# Fitting a nanobody to a STAS domain

An arginine sits in a loop of our target, offering a positive charge beside helices rich in phenylalanine, leucine and isoleucine. The target is a STAS domain-containing protein from Gammaproteobacteria, and our binder is a nanobody. All structures and binding effects here are computed, not measured, and may be mistaken.

Target sequence: MSISVTEHKSQGIVEIAVLGSFDFSLFNDFRSAYEAYVGGEYENFIINIESVEYLDSAALGMLLSMKSALGDNAEIKIEGANGFIRNILMISRFDKRFTIA

Starting nanobody: QVQLVESGGGMVQPGGSLRLSCAASGFTFSDGEQSWVRRAPGKGPEWVSDIIVIVGYIWYADSVKGRFTISRDNAKNTLYLQMNSLKPEDTALYYCARLDIPRGKVSLHWGQGTQVTVSS

Computed backbone of the complex, before any changes:
Amino acid sequence: MSISVTEHKSQGIVEIAVLGSFDFSLFNDFRSAYEAYVGGEYENFIINIESVEYLDSAALGMLLSMKSALGDNAEIKIEGANGFIRNILMISRFDKRFTIA
Amino acid sequence: QVQLVESGGGMVQPGGSLRLSCAASGFTFSDGEQSWVRRAPGKGPEWVSDIIVIVGYIWYADSVKGRFTISRDNAKNTLYLQMNSLKPEDTALYYCARLDIPRGKVSLHWGQGTQVTVSS
């Protein structure tokens, strides 16, 4: 399974972990993972990409669509980016919309 | 190699409109992130709008929301920026940019820019 969701209820956090290549092939699965929480009580999200070695422009758009759907009150932290992916995120100005850990 | 050529700039009065074009040539593109970026006199670059067509994502800076519209004609390989209700603070050199990440490589291309001057 390329995407898993873990709810940390005592901390109020939803963690979405991505495994493998983060690209358009995951569009429906990734949308389903966060869509359940749109308009809900959770305001803190972790996207764990420590097992992702590659992403493409579609993956960037999927992350931005998640932020848009959850709204401005949602805090989304991206964790586990390797050096190459972290560079892509910074070039794309993701540090302005996400917390890059 | 990829070339991006902006056009459609010029001088316009406040409240006027302009449509900028960015024609891509010289190379077969993969789908990617395309942007309009402007640089006002004495200031650094400001991202105005982004588009990622494959996922239906469009973004606008707060300063231009409701006045500017980004669009793309895939058949013509051309990106557009419709600018309405122009203000003096929109005066800048406007660039189009394209970011591609094929197989984990970064490919970033810029045009030479087109000047927009809004003067009362």

Numbering runs sequentially along each chain, without an antibody scheme. That arginine is target Arg93, which, like target Arg97, forms a salt bridge with binder Asp50. Other residues of the binder's CDR2 loop cover target Phe24, Phe27 and the helix around Ala58, while CDR3 reaches target Phe84 and Ile88. Each step mutates the working design, meaning the best nanobody so far, and is judged against it.

## Step 1

What does p.Arg103His/p.Val106Phe do to binding?

Result: It weakens predicted binding. In the working design, binder Val106 rests against target Phe84 and Ile88, and binder Arg103 grazes target Tyr54. The variant cannot be placed reliably. A phenyl ring may crowd the valine's spot, but either mutation could be responsible.

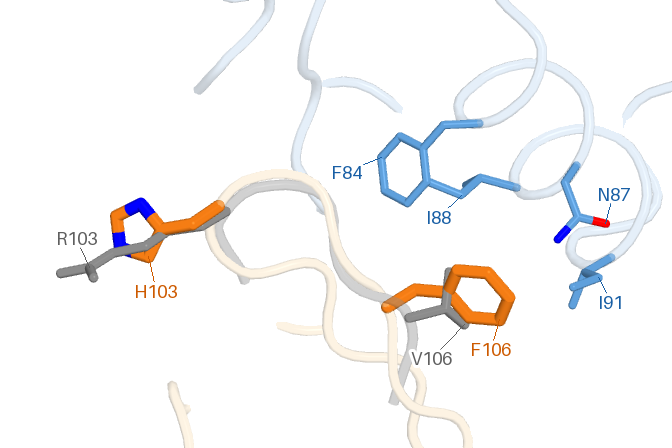
Mutations p.Arg103His/p.Val106Phe near target Phe84, Ile88 and Ile91, with old side chains gray, new ones orange and target residues blue. These views use one predicted model apiece and draw its polar contacts as dashes; the description keeps to bonds found in a majority of the models.

## Step 2

Which label fits p.Ile54Phe/p.Ile101Met: beneficial, detrimental or neutral?

Result: Detrimental, by prediction. Binder Ile54 lies against target Phe24 and Ala58, and binder Ile101 against target Asp56, Leu60 and Ile88. Both replacements remain hydrophobic, yet no dependable complex emerges, which suggests that shape matters at one or both positions.

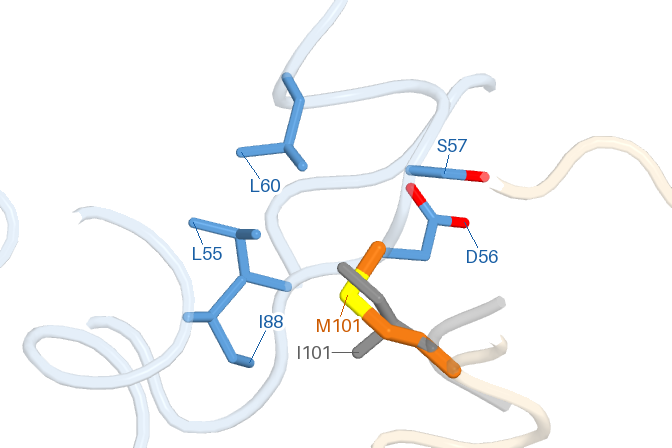
Mutation p.Ile101Met with target Asp56, Leu60 and Ile88.

## Step 3

Does p.Ile54Phe alone improve binding to the target?

Result: No, it is a predicted regression. This mutation is enough to leave the binding geometry uncertain. The space beside target Phe24 and Ala58 probably suits an aliphatic side chain better than a large, rigid ring.

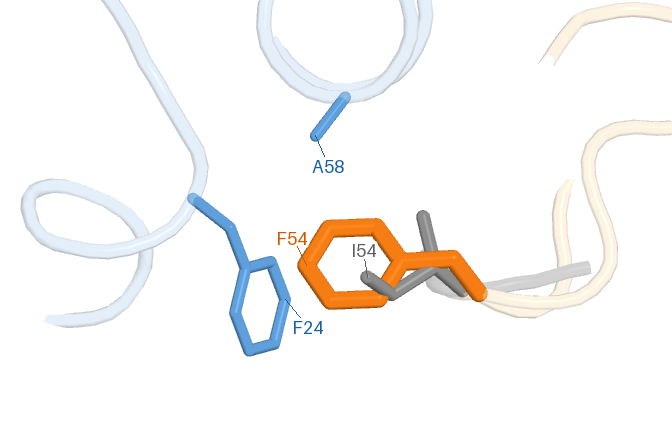
Mutation p.Ile54Phe laid onto the earlier pose, beside target Phe24 and Ala58.

## Step 4

What happens to binding with p.Asp50Gln?

Result: It is expected to weaken. Binder Asp50 pairs its negative charge with target Arg93 and Arg97. Glutamine is longer and neutral, so it cannot form those salt bridges, a likely reason the variant finds no convincing placement.

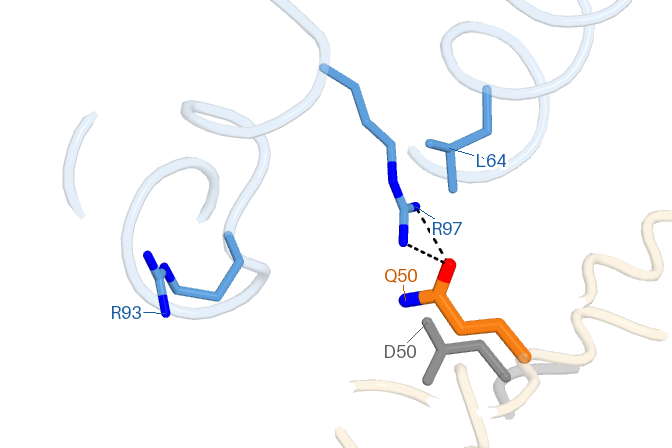
Mutation p.Asp50Gln with target Leu64, Arg93 and Arg97.

## Step 5

Is p.Pro102Thr beneficial, detrimental or neutral?

Result: Beneficial, as modelled. Binder Pro102 has no consistent partner, whereas threonine lightly brushes target Tyr54 and Phe84. Such faint contacts explain little, though removing proline's backbone constraint may help CDR3 settle. The mutation joins the working design.

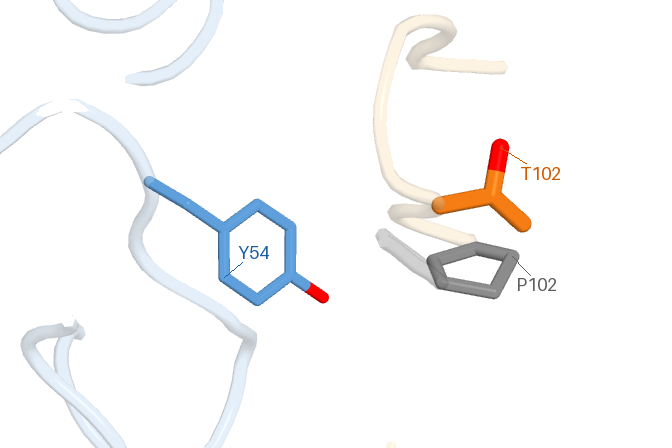
Mutation p.Pro102Thr beside target Tyr54.

## Step 6

Does p.Arg103Glu/p.Leu108Ile represent an improvement?

Result: No, computed binding regresses. Binder Arg103 now leans on target Tyr54, and glutamate gives up that contact. Binder Ile108 gains one with target Ile91, but binder Tyr57 loses its hydrogen bond to target Arg97. Arginine pairs well with aromatic rings, so its removal is a plausible, unisolated cause.

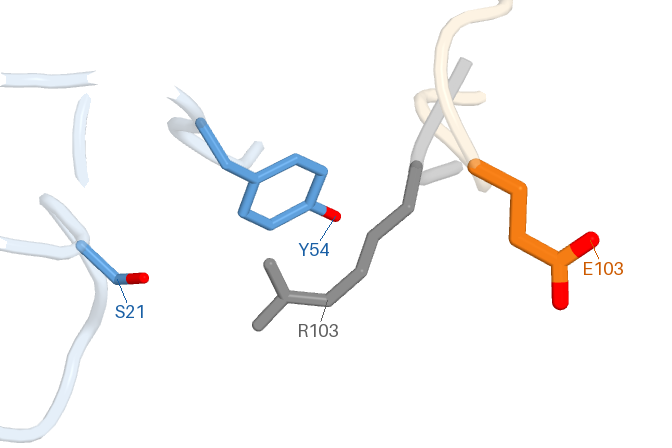
Mutation p.Arg103Glu with target Ser21 and Tyr54.

## Step 7

What does p.Gly104His/p.Val106Pro do to binding?

Result: It weakens modelled binding. Binder position 104 skims target Phe84 either way. Binder Pro106 keeps valine's contacts with target Ile88 and Ile91 and adds Phe84, so the contacts do not explain the decline. Proline may strain the loop.

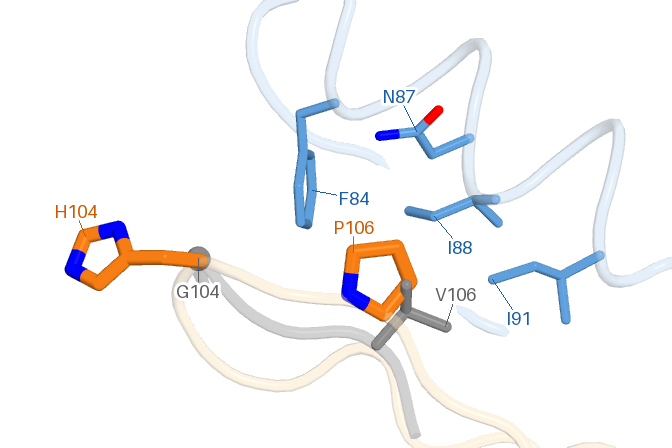
Mutations p.Gly104His/p.Val106Pro near target Phe84, Ile88 and Ile91.

## Step 8

How would you label p.Val55Ile/p.Thr102Val: beneficial, detrimental or neutral?

Result: Strongly detrimental in the prediction. Binder Val55 nestles among target Phe24, Phe27, Ala58 and Gly61, where an extra carbon may not fit. Binder position 102 also loses its hydroxyl near target Tyr54 and Phe84. The variant has no trustworthy pose, and we cannot separate the two effects.

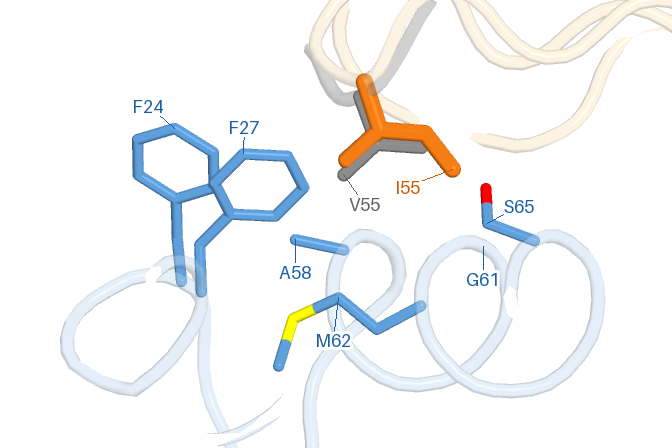
Mutation p.Val55Ile among target Phe24, Phe27, Ala58 and Gly61.

## Step 9

Is p.Ile52Pro/p.Val55Ile an improvement?

Result: No, it is a large predicted regression, and the docking becomes uncertain. Binder Ile52 normally meets target Leu60, and proline could both shrink that contact and distort CDR2. Binder Ile55 has now appeared in two steep declines, which casts suspicion on it without isolating it.

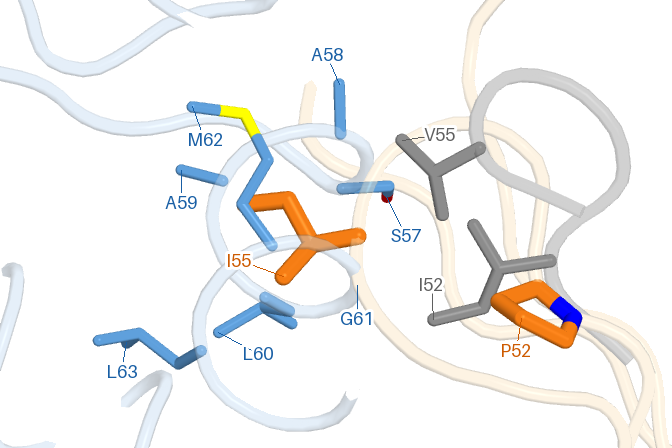
Mutations p.Ile52Pro/p.Val55Ile laid onto the earlier pose, along target Ser57 to Leu63.

## Step 10

How does p.Lys105Thr affect binding?

Result: Predicted binding holds steady. Lysine and threonine at this CDR3 position both merely graze target Phe84, so neither length nor charge seems important here. The working design keeps Lys105.

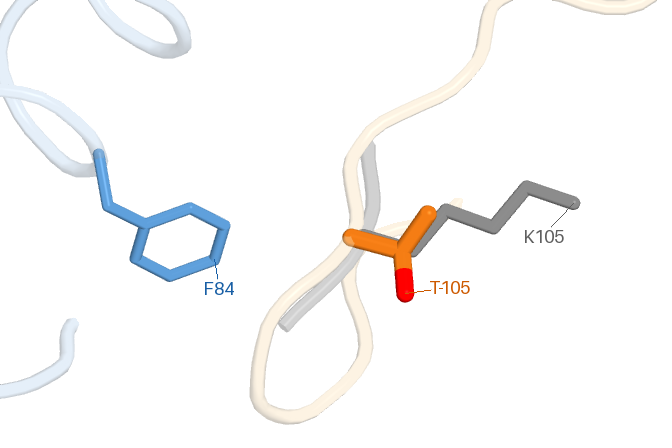
Mutation p.Lys105Thr beside target Phe84.

## Step 11

Beneficial, detrimental or neutral: which describes p.Val55Met/p.Arg103Gln?

Result: Severely detrimental, as computed, with no reliable bound arrangement. Methionine may overfill the valine's niche by target Phe24 and Phe27, while glutamine removes the positive charge next to target Tyr54. Either or both could matter.

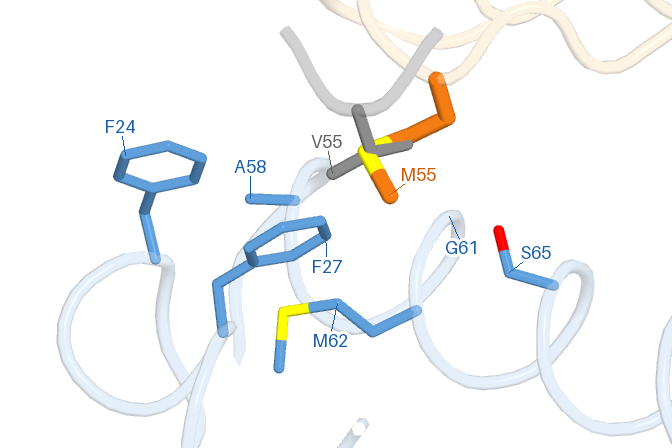
Mutation p.Val55Met among target Phe24, Phe27, Ala58 and Gly61.

## Step 12

Does p.Ser30Asp/p.Lys105Thr improve binding?

Result: No, expected binding is neither better nor worse. Binder position 30, in CDR1, has no lasting contact before or after, and position 105 still skims target Phe84. Binder Tyr57 loses its hydrogen bond to target Arg97 at no evident cost, hinting that the bond is dispensable. Neither mutation is kept.

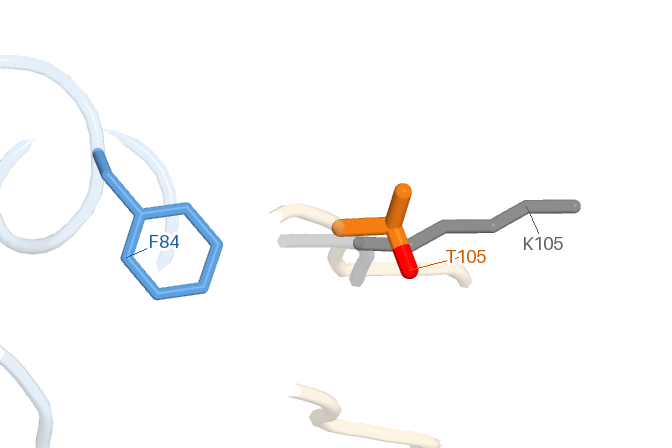
Mutation p.Lys105Thr with target Phe84.

## Step 13

What does p.Ile52Arg do to binding?

Result: It greatly weakens predicted binding, leaving no credible pose. Binder Ile52 offers a nonpolar surface to target Leu60. Arginine probably forces a long, charged side chain against that helix, where shedding its water would be costly.

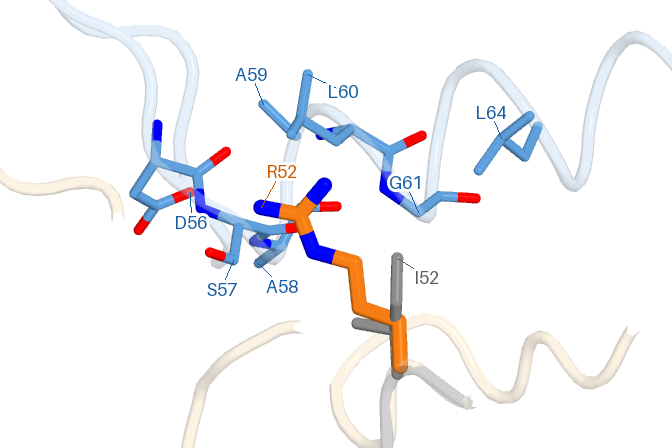
Mutation p.Ile52Arg laid onto the earlier pose, near target Leu60, Gly61 and Leu64.

## Step 14

Would you call p.Gly32Asp beneficial, detrimental or neutral?

Result: Neutral, by prediction. Binder position 32 stays in faint contact with target Ser57, and binder Glu33 gains a backbone hydrogen bond to that serine. A new bond need not pay off, perhaps because it only replaces one to water. Gly32 stays in the working design.

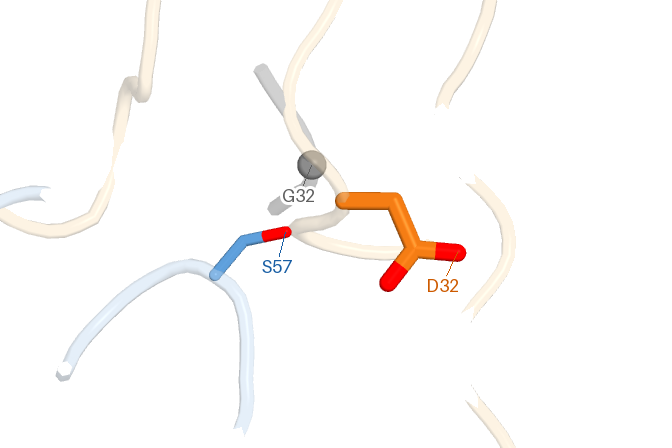
Mutation p.Gly32Asp beside target Ser57.

## Step 15

Does p.Ile101Met on its own represent an improvement?

Result: No, it is a modelled regression. Methionine retains the contacts with target Asp56, Leu60 and Ile88 and even adds Ser57, so lost partners cannot be the explanation. Branched isoleucine may fit more snugly, with less flexibility to surrender on binding.

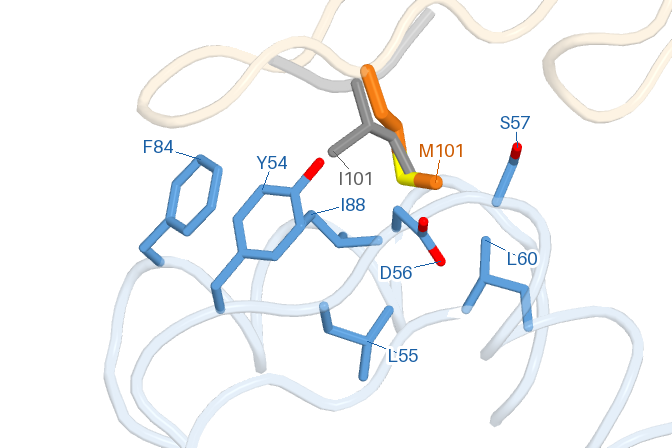
Mutation p.Ile101Met among target Asp56, Ser57, Leu60 and Ile88.

## Step 16

What happens to binding with p.Glu33Met/p.Ile54Val?

Result: It is predicted to strengthen greatly. Binder Glu33 only brushes target Ser57 and Ser92, whereas methionine sits against Ser92. Binder Val54 preserves the contacts with target Phe24 and Ala58, and binder Asp31 gains a backbone hydrogen bond to target Ser57.

Removing a poorly paired charge may help, as may trimming a position where phenylalanine fares badly. We cannot divide the credit, and both mutations enter the working design.

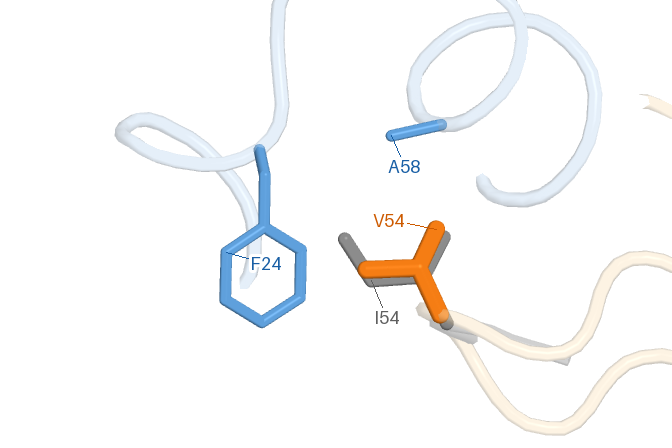
Mutation p.Ile54Val with target Phe24 and Ala58.

## Step 17

Is p.Arg103Tyr/p.Leu108Phe an improvement?

Result: No, computed binding falls sharply. Binder Arg103 by now hydrogen-bonds to target Ser21 as well as lying against Tyr54, and tyrosine keeps only the latter contact. Binder Phe108, like leucine, hardly reaches target Ile91. Elsewhere, binder Val106 loses target Ile91 while binder Ile101 gains target Leu55. The lost bond and a shifted CDR3 may both contribute.

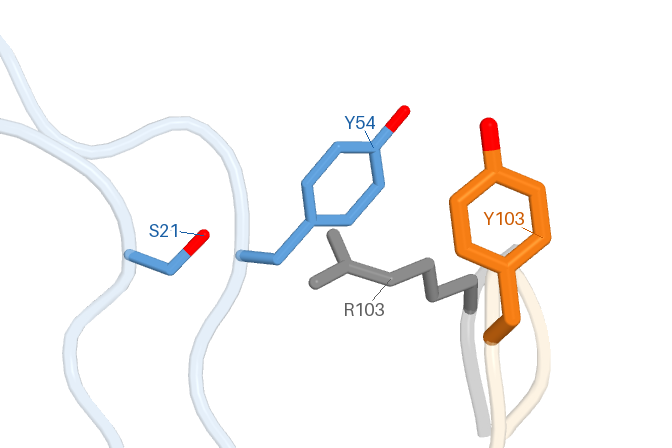
Mutation p.Arg103Tyr with target Ser21 and Tyr54.

## Step 18

Which effect does p.Tyr57Phe/p.Lys105Ser have: beneficial, detrimental or neutral?

Result: Neutral, as modelled. Binder Phe57 lacks tyrosine's hydrogen bond to target Arg97, but stays on target Leu64 and adds Ser65. Binder Ser105 grazes target Phe84 as lysine does. The hydrogen bond again looks optional, and the working design is unchanged.

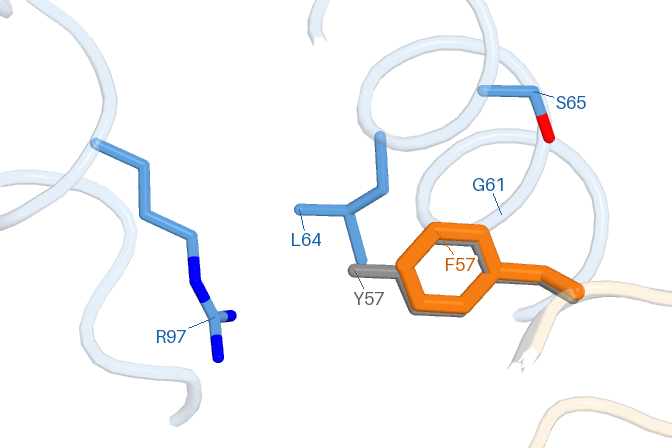
Mutation p.Tyr57Phe with target Leu64, Ser65 and Arg97.

## Step 19

What does p.Val53Ala/p.Gly104His do to binding?

Result: It strengthens predicted binding, and both mutations are kept. Their own contacts do not say why: binder position 53 has no regular partner, and position 104 still skims target Phe84. Binder Ile52, however, gains target Gly61, so a smaller neighbor may let CDR2 settle closer. Binder His104 is evidently acceptable here, which points tentatively to the proline as the trouble in step 7.

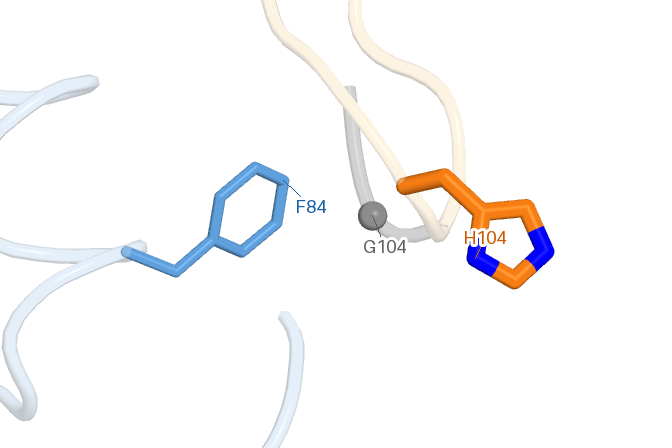
Mutation p.Gly104His beside target Phe84.

## What does this target want?

The best design carries p.Glu33Met/p.Val53Ala/p.Ile54Val/p.Pro102Thr/p.Gly104His. Its interface is modelled with confidence, and it is predicted to bind far better than the starting nanobody.

Final sequence: QVQLVESGGGMVQPGGSLRLSCAASGFTFSDGMQSWVRRAPGKGPEWVSDIIAVVGYIWYADSVKGRFTISRDNAKNTLYLQMNSLKPEDTALYYCARLDITRHKVSLHWGQGTQVTVSS

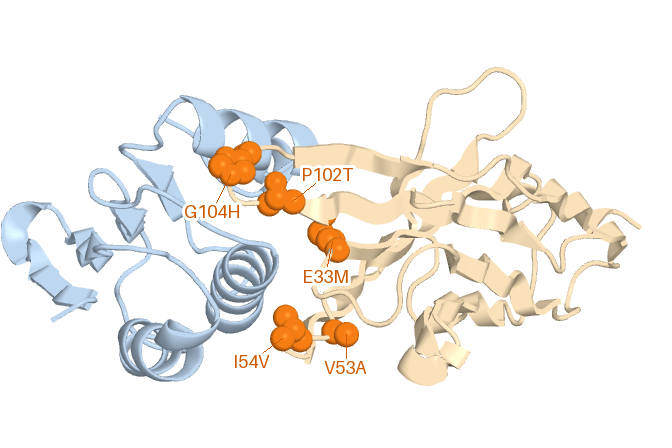
The final complex, with the target pale blue, the binder pale orange and side chains that differ from the start as orange spheres.

Opposite target Arg93 and Arg97, the predictions favor a negative charge, supplied by binder Asp50. The binder's framework residues Trp47 and Trp59 lie against those arginines, though neither is tested. Over the patch formed by target Phe24, Phe27, Ala58, Leu60 and Gly61, the preference is for compact aliphatic side chains: binder Ile52, Val54 and Val55. At binder position 57, either tyrosine or phenylalanine appears to serve against target Leu64.

In CDR3, the favored design has Ile101 against target Leu60 and Ile88, binder Arg103 against target Tyr54, and binder Val106 against target Ile88 and Ile91. Threonine does better than proline at binder position 102. Binder Met33, Ala53, Val54 and His104 arrive in successful pairs, so their individual worth is unknown, while binder positions 30, 32 and 105 tolerate the changes tried.

The predictions argue most directly against neutralizing binder Asp50, or placing arginine at 52, phenylalanine at 54 or methionine at 101. On the evidence of paired mutations only, they also discourage enlarging binder Val55 and replacing binder Arg103 or Val106. Overall, they favor matched charge and close-fitting shape over added bulk.